The starting design is a 64-residue helical minibinder that lays its second helix across the target, with further contacts from its first and third helices. The target is the Activator of Hsp90 ATPase homologue 1/2-like C-terminal domain-containing protein from Croceivirga radicis.

Target sequence: MLNKDSFHLTRTANAQHTLLWETYTNPDHIKHWNYPSYDWKCIDIEVNLKEGGFFKCKLQSVKDDFLLEFNAVFNKVITNRLLDFTESYGRNFIMEFTPNENGCIIMHKADYESQNSVKVQQEYISLIIDNYITYSEKLQQSLL

Starting binder: MKTKEEILKIVKEYAEKLDAKARLKELILTKLGYQNSDPEKIIKAAERQFSDYPGFEEFLKKLK

The binder's second helix reaches from a target helix bearing Val120, Glu123 and Tyr124 to strands bearing Trp40 and Leu68, while its third helix meets the target loop at Asp64 and Phe66. All structures and binding outcomes here are computed, not measured. Each candidate makes one or more swaps in the parent, the best binder so far.

The first candidate is K12F/L27E. Binder Lys12 hydrogen-bonds to the backbone of target Gln115, and Leu27 nestles among target Asn116, Val120, Gln121 and Tyr124. The pair is predicted to make the binder bind worse. No reliable pose emerges, so the cause is uncertain, though burying a charge in place of Leu27 is plausibly costly.

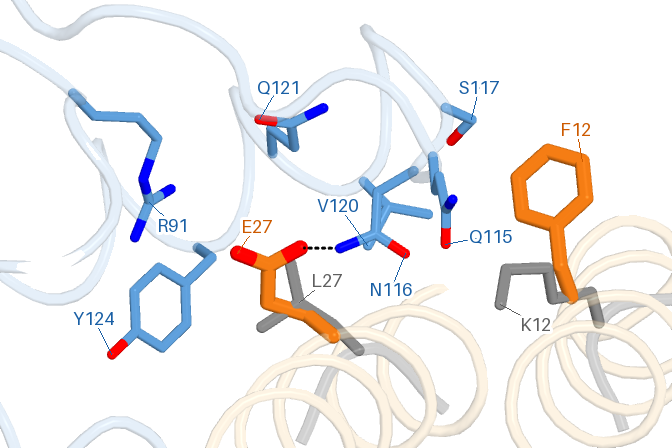
K12F/L27E near target Gln115, Val120 and Tyr124, with old side chains in gray, new ones in orange and target residues in blue. In every panel, a dashed line is a polar contact in that particular model; the text follows the consensus of the predictions, so the two can differ.

In A20V/R48N, binder Ala20 has no steady contact, and Arg48, on the third helix, forms a salt bridge with target Asp64. If these swaps are made, predicted binding improves. Val20 now rests against target Glu123, Asn48 hydrogen-bonds to Asp64, and binder Gln49 reaches target Trp40 and Ser61, although binder Arg23 leaves target Val120. The third helix may settle better with a shorter side chain, but neither swap can be credited alone. Both carry forward.

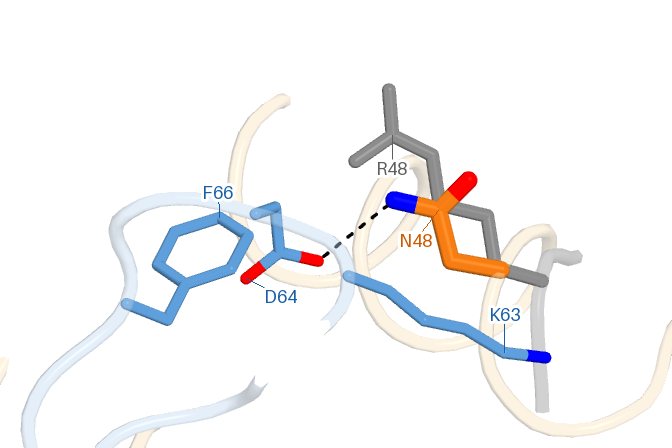
R48N beside target Lys63, Asp64 and Phe66.

I28V shortens a residue midway along the second helix that touches target Trp40, Leu59 and Tyr124. From what the model says, it likely diminishes binding. Val28 meets target Pro36 and Trp40 but loses Leu59 and Tyr124, and binder Gln49 loses its new contacts. Valine seems too short to span this hydrophobic pocket.

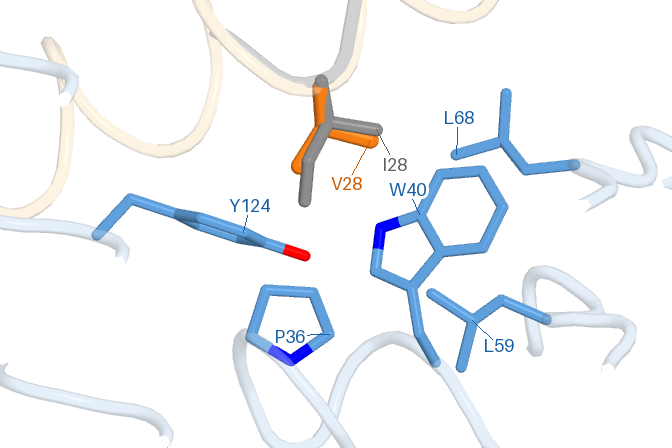
I28V among target Pro36, Trp40, Leu59 and Tyr124.

V20R/L24R changes two binder residues lying against target Glu123, with Leu24 also touching target Tyr124. The prediction places it below the parent. Arg20 still touches Glu123, while Arg24 turns to target Leu127 and hydrogen-bonds to the backbone of target Pro36. Binder positions 24 and 28 both lose Tyr124, which suggests that the new contacts cannot replace nonpolar cover on that ring.

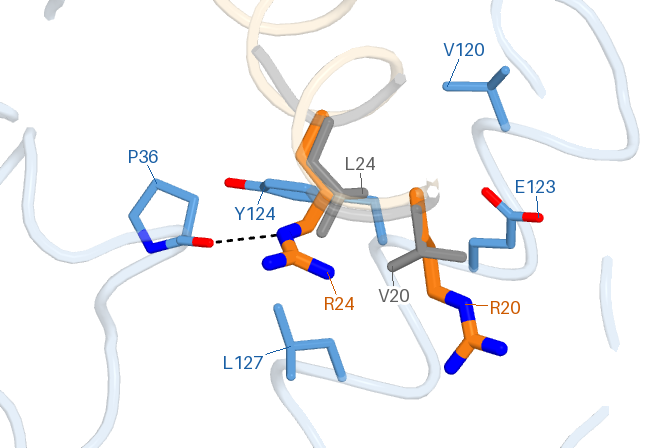
V20R/L24R near target Pro36, Glu123, Tyr124 and Leu127.

I28Q/L32K replaces binder Ile28, which touches target Trp40, Leu59 and Tyr124, and Leu32, which touches target Phe66 and Leu68. Set against the parent, this variant is predicted to be a far weaker binder. The model cannot place it with confidence. An amide and a charge would probably have to shed water against this greasy surface for little return.

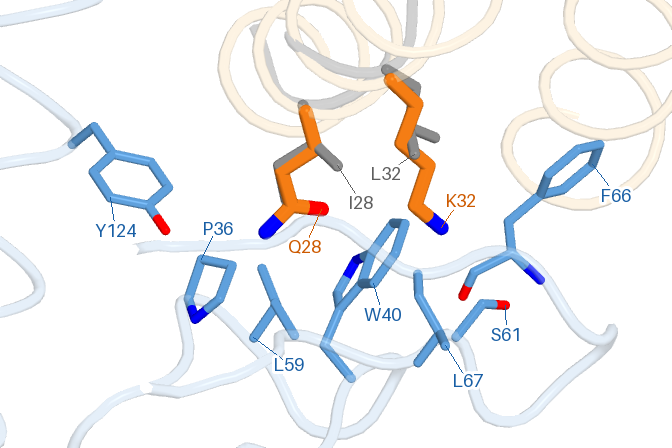
I28Q/L32K laid onto the parent's pose, near target Trp40, Leu59, Phe66 and Tyr124.

In Q35W/A45N, binder Gln35 touches target Leu68 and hydrogen-bonds to the backbone of target Glu69, while Ala45 faces target Phe66. With these swaps engineered in, the target is expected to find the binder a much looser partner. There is no dependable pose to inspect. Tryptophan may break the backbone bond, asparagine may crowd Phe66, or both.

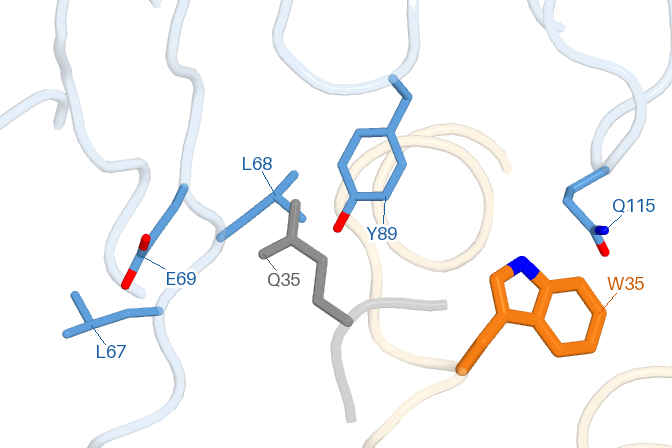
Q35W laid onto the parent's pose, beside target Leu68, Glu69 and Tyr89.

E26R/K31A alters binder Glu26, which only grazes target Asn116 and Val120, and Lys31, which lies on target Leu68 and forms a salt bridge with target Glu113. The pair makes modelled binding far worse. No clear pose results. Alanine would remove both packing and charge at position 31, but the added arginine could also be responsible.

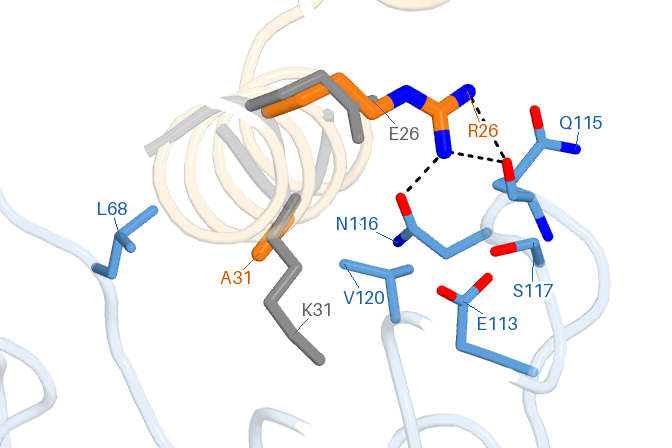
E26R/K31A near target Leu68, Glu113, Asn116 and Val120.

V20K/I28L revisits binder Val20, against target Glu123, and Ile28, against target Trp40, Leu59 and Tyr124. With these swaps, the model expects binding to improve. Lys20 keeps the Glu123 contact, and Leu28 touches target Pro36, Trp40, Leu68 and Tyr124, though binder Gln49 leaves Trp40. Leucine branches farther from the backbone and may fit the pocket better, but its effect is not separated from the lysine's. This becomes the parent.

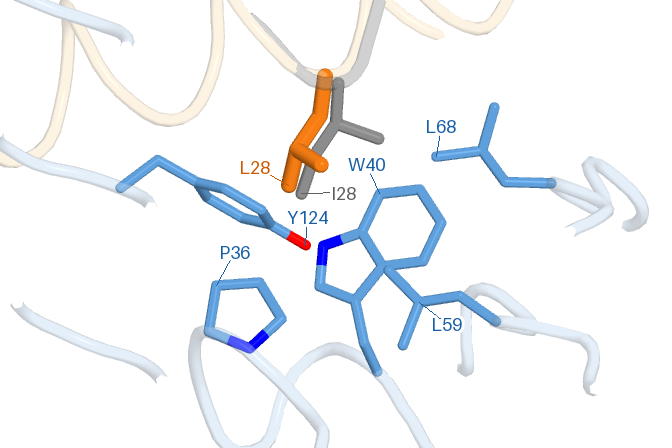
I28L among target Pro36, Trp40, Leu68 and Tyr124.

L28F puts a ring where binder Leu28 meets target Pro36, Trp40, Leu68 and Tyr124. According to the model, it likely weakens binding. Phe28 keeps those neighbours and adds target Leu59, while binder Leu27 loses target Gln121. With other contacts gained as well, the drop has no clear explanation; the ring may be too bulky to sit comfortably.

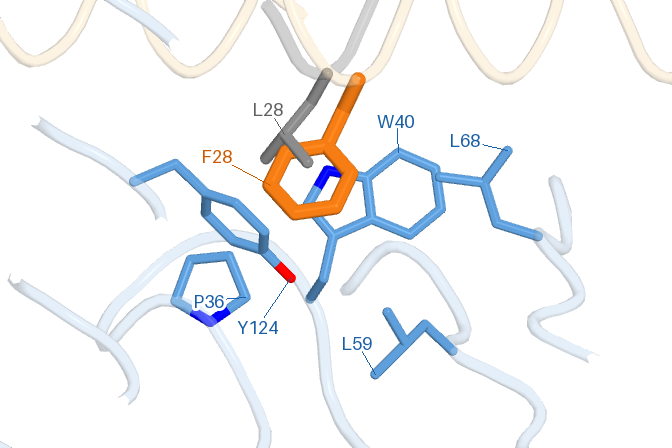
L28F among target Trp40, Leu59, Leu68 and Tyr124.

T30L/A45L enlarges binder Thr30, next to target Gln115 and Asn116, and Ala45, next to target Phe66. The calculation puts it far below the parent. It yields no trustworthy pose, perhaps because one or both sites lack room for leucine.

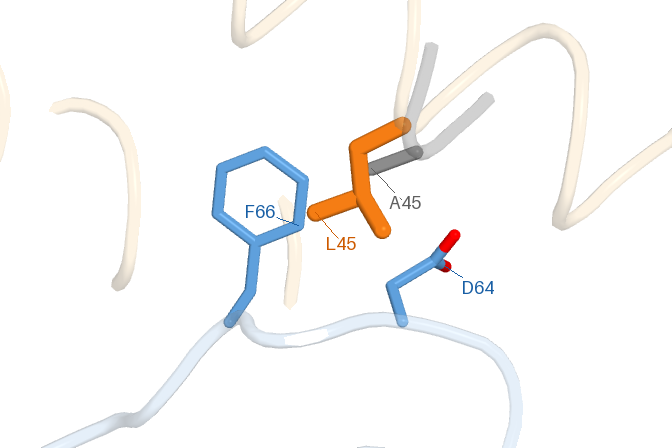
A45L beside target Asp64 and Phe66.

In E26N/K44I, binder Glu26 just brushes target Asn116, and Lys44 has no lasting contact. The variant is predicted to be equivalent to the parent as a binder. Asn26 and Ile44 stay just as peripheral, which probably explains the tolerance. Neither swap is kept.

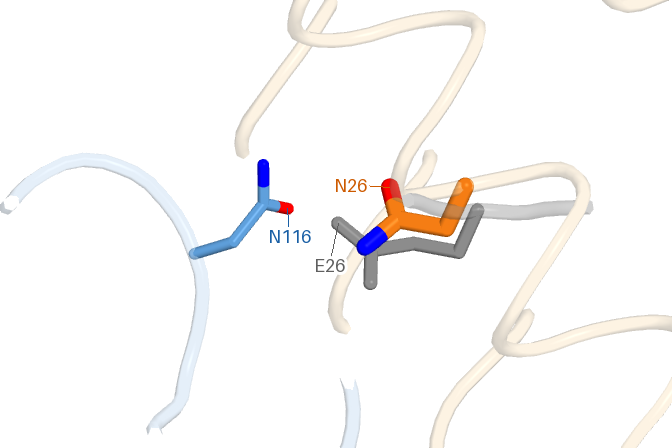
E26N beside target Asn116.

Y34R changes a residue near the end of the second helix that leans on target Tyr89 and Gln115. The target is expected to find this binder a tighter partner. Arg34 stays against Tyr89, hydrogen-bonds to Gln115 and forms a salt bridge with target Glu113. Its long stem seems to preserve packing while its tip makes polar bonds that outweigh repulsion from target Arg91 nearby. The swap carries forward.

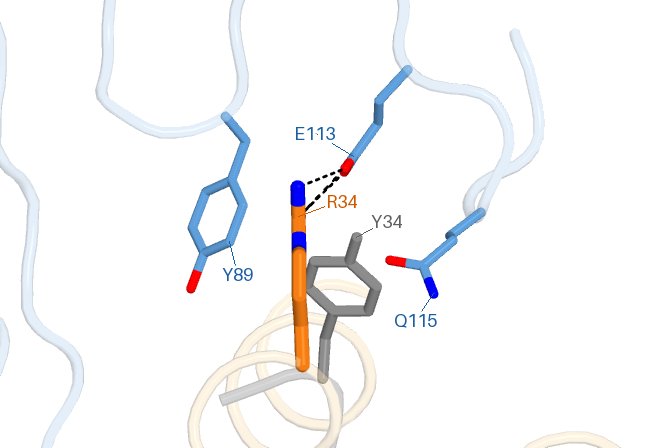
Y34R among target Tyr89, Glu113 and Gln115.

L32I/R34H replaces that arginine, with its links to target Tyr89, Glu113 and Gln115, along with binder Leu32 on target Phe66 and Leu68. The pair is predicted to make the binder bind far worse. His34 touches Tyr89 and Gln115 without the salt bridge or hydrogen bond. Ile32 keeps its neighbours, but binder Leu28 and Leu29 lose target Leu59 and Phe66, respectively. Lost polar bonds and shifted packing may both contribute.

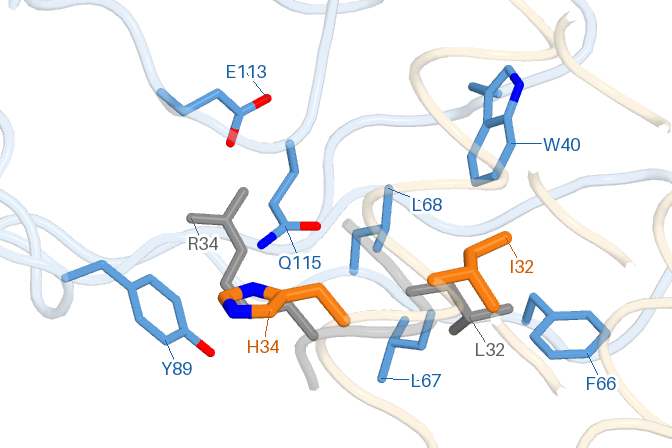
L32I/R34H near target Phe66, Leu68, Tyr89 and Glu113.

L32A trims the binder leucine that covers target Phe66 and Leu68. If it is made, modelled binding is compromised. Ala32 still touches both, plus target Trp40, but binder Leu28 loses target Leu59 and binder Thr30 loses target Asn116. A methyl group probably fills the site less well, even though binder Asn36 and Lys41 now reach Phe66.

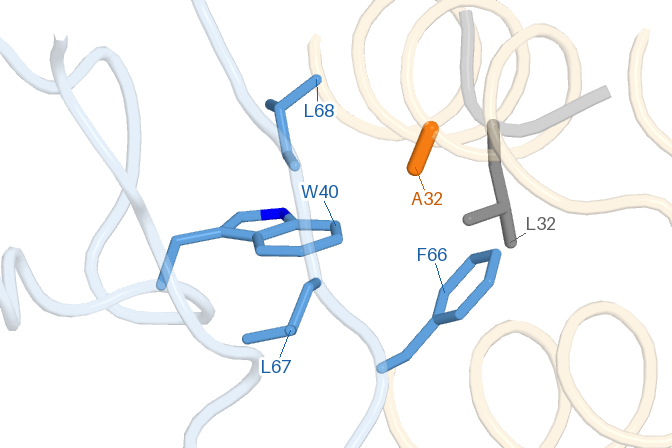
L32A beside target Trp40, Phe66 and Leu68.

Q35L replaces the binder glutamine that lies along target Leu68 and Glu69 and hydrogen-bonds to the latter's backbone. From what the model says, it likely diminishes binding sharply. Leu35 only skims those residues and target Tyr89. Its side chain cannot hydrogen-bond, which suggests that the amide anchors this end of the helix to the target strand.

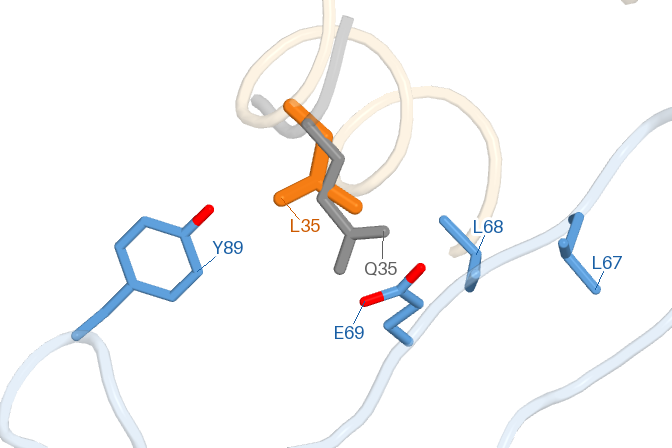
Q35L beside target Leu68, Glu69 and Tyr89.

In L24I/K31E, binder Leu24 touches target Glu123 and Tyr124, while Lys31 lies on target Leu68, near the like charge of target Arg91. The prediction places it above the parent. Ile24 meets target Pro36 and Tyr124, and Glu31 meets target Leu68 and Phe70. With binder Arg34 already pairing with target Glu113, glutamate may relieve repulsion while preserving packing, although Ile24 could equally account for the gain. Both swaps are kept.

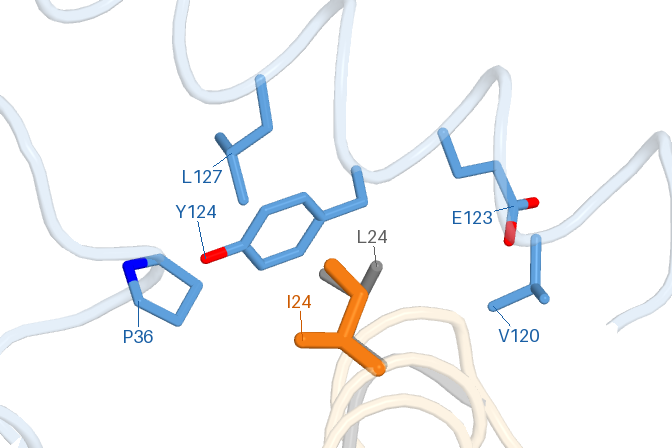
L24I among target Pro36, Glu123 and Tyr124.

L32A/S37I combines a swap at binder Leu32, on target Phe66 and Leu68, with one at Ser37, a loop residue with no steady contact. Set against the parent, it is computed to bind about equally well. Ala32 retains only Phe66, which Ile37 now also touches. Isoleucine may replace some of the missing bulk, though the parent has changed since L32A was tried alone. The pair is not adopted.

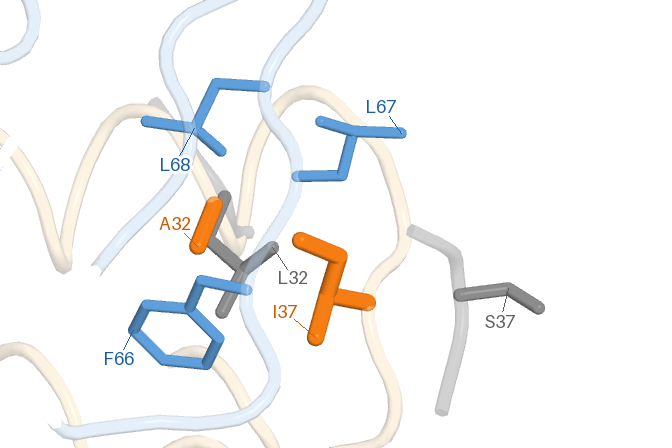
L32A/S37I near target Phe66, Leu67 and Leu68.

K44R changes a third-helix lysine that scarcely reaches target Asp65. The target is expected to find the binder an essentially unchanged partner. Arg44 is similarly marginal, so exchanging one positive side chain for another probably matters little, despite small contact gains elsewhere. The parent stays.

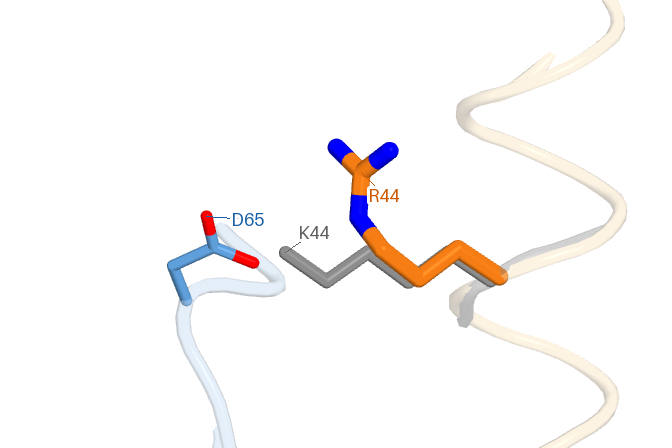
K44R beside target Asp65.

L29W/Q35Y places aromatics at binder Leu29, which touches target Phe66, and Gln35, which touches target Leu68 and bonds to the Glu69 backbone. The pair makes predicted binding far worse. No convincing pose is found. Loss of the Gln35 anchor would fit the earlier swaps there, but tryptophan may also crowd Phe66.

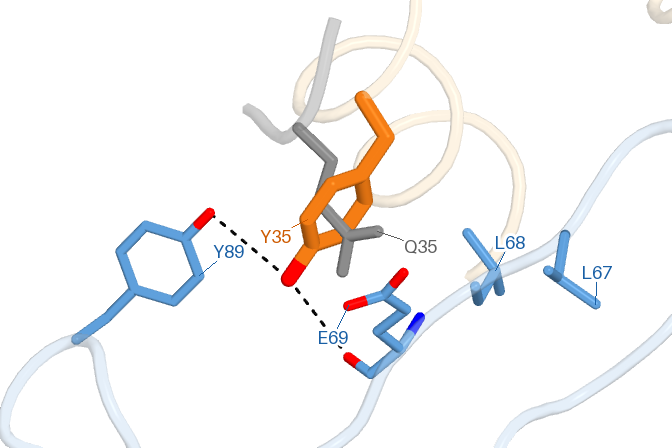
Q35Y beside target Leu68, Glu69 and Tyr89.

The best design overall is the parent established by L24I/K31E, which carries A20K/L24I/I28L/K31E/Y34R/R48N relative to the start. It is predicted to bind far better than the starting design, with a confidently modelled interface.

Final binder: MKTKEEILKIVKEYAEKLDKKARIKELLLTELGRQNSDPEKIIKAAENQFSDYPGFEEFLKKLK

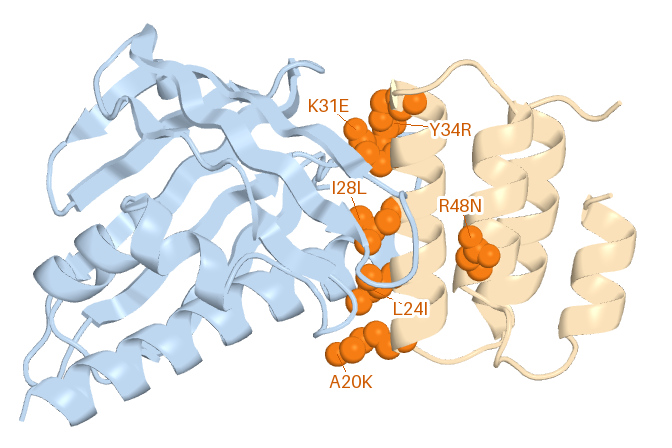
The whole final complex, with the target in pale blue, the binder in pale orange and side chains that differ from the start as orange spheres.

Against this target, the predictions favor a helix with a face of medium-sized aliphatic side chains. Binder Ile24, Leu27 and Leu28 surround target Tyr124, Leu28 also fills the pocket by target Trp40, and Leu29 and Leu32 cover target Phe66. Fit matters more than bulk: at position 28, valine falls below isoleucine and phenylalanine below leucine, and alanine at position 32 holds level only in a candidate that also has Ile37.

Around that face, they favor specific polar partners. The clearest are binder Gln35 for the backbone of target Glu69, and binder Arg34 for target Glu113 and Gln115. Binder Lys20, Ile24, Leu28, Glu31 and Asn48 each arrive alongside another swap, so their individual gains are less certain. The predictions argue against polar or charged residues at binder positions 24, 27, 28 and 32, against replacing Gln35, and against enlarging Thr30 or Ala45, though much of that evidence comes from paired swaps. Peripheral position 44 tolerates the changes tried but offers no predicted gain.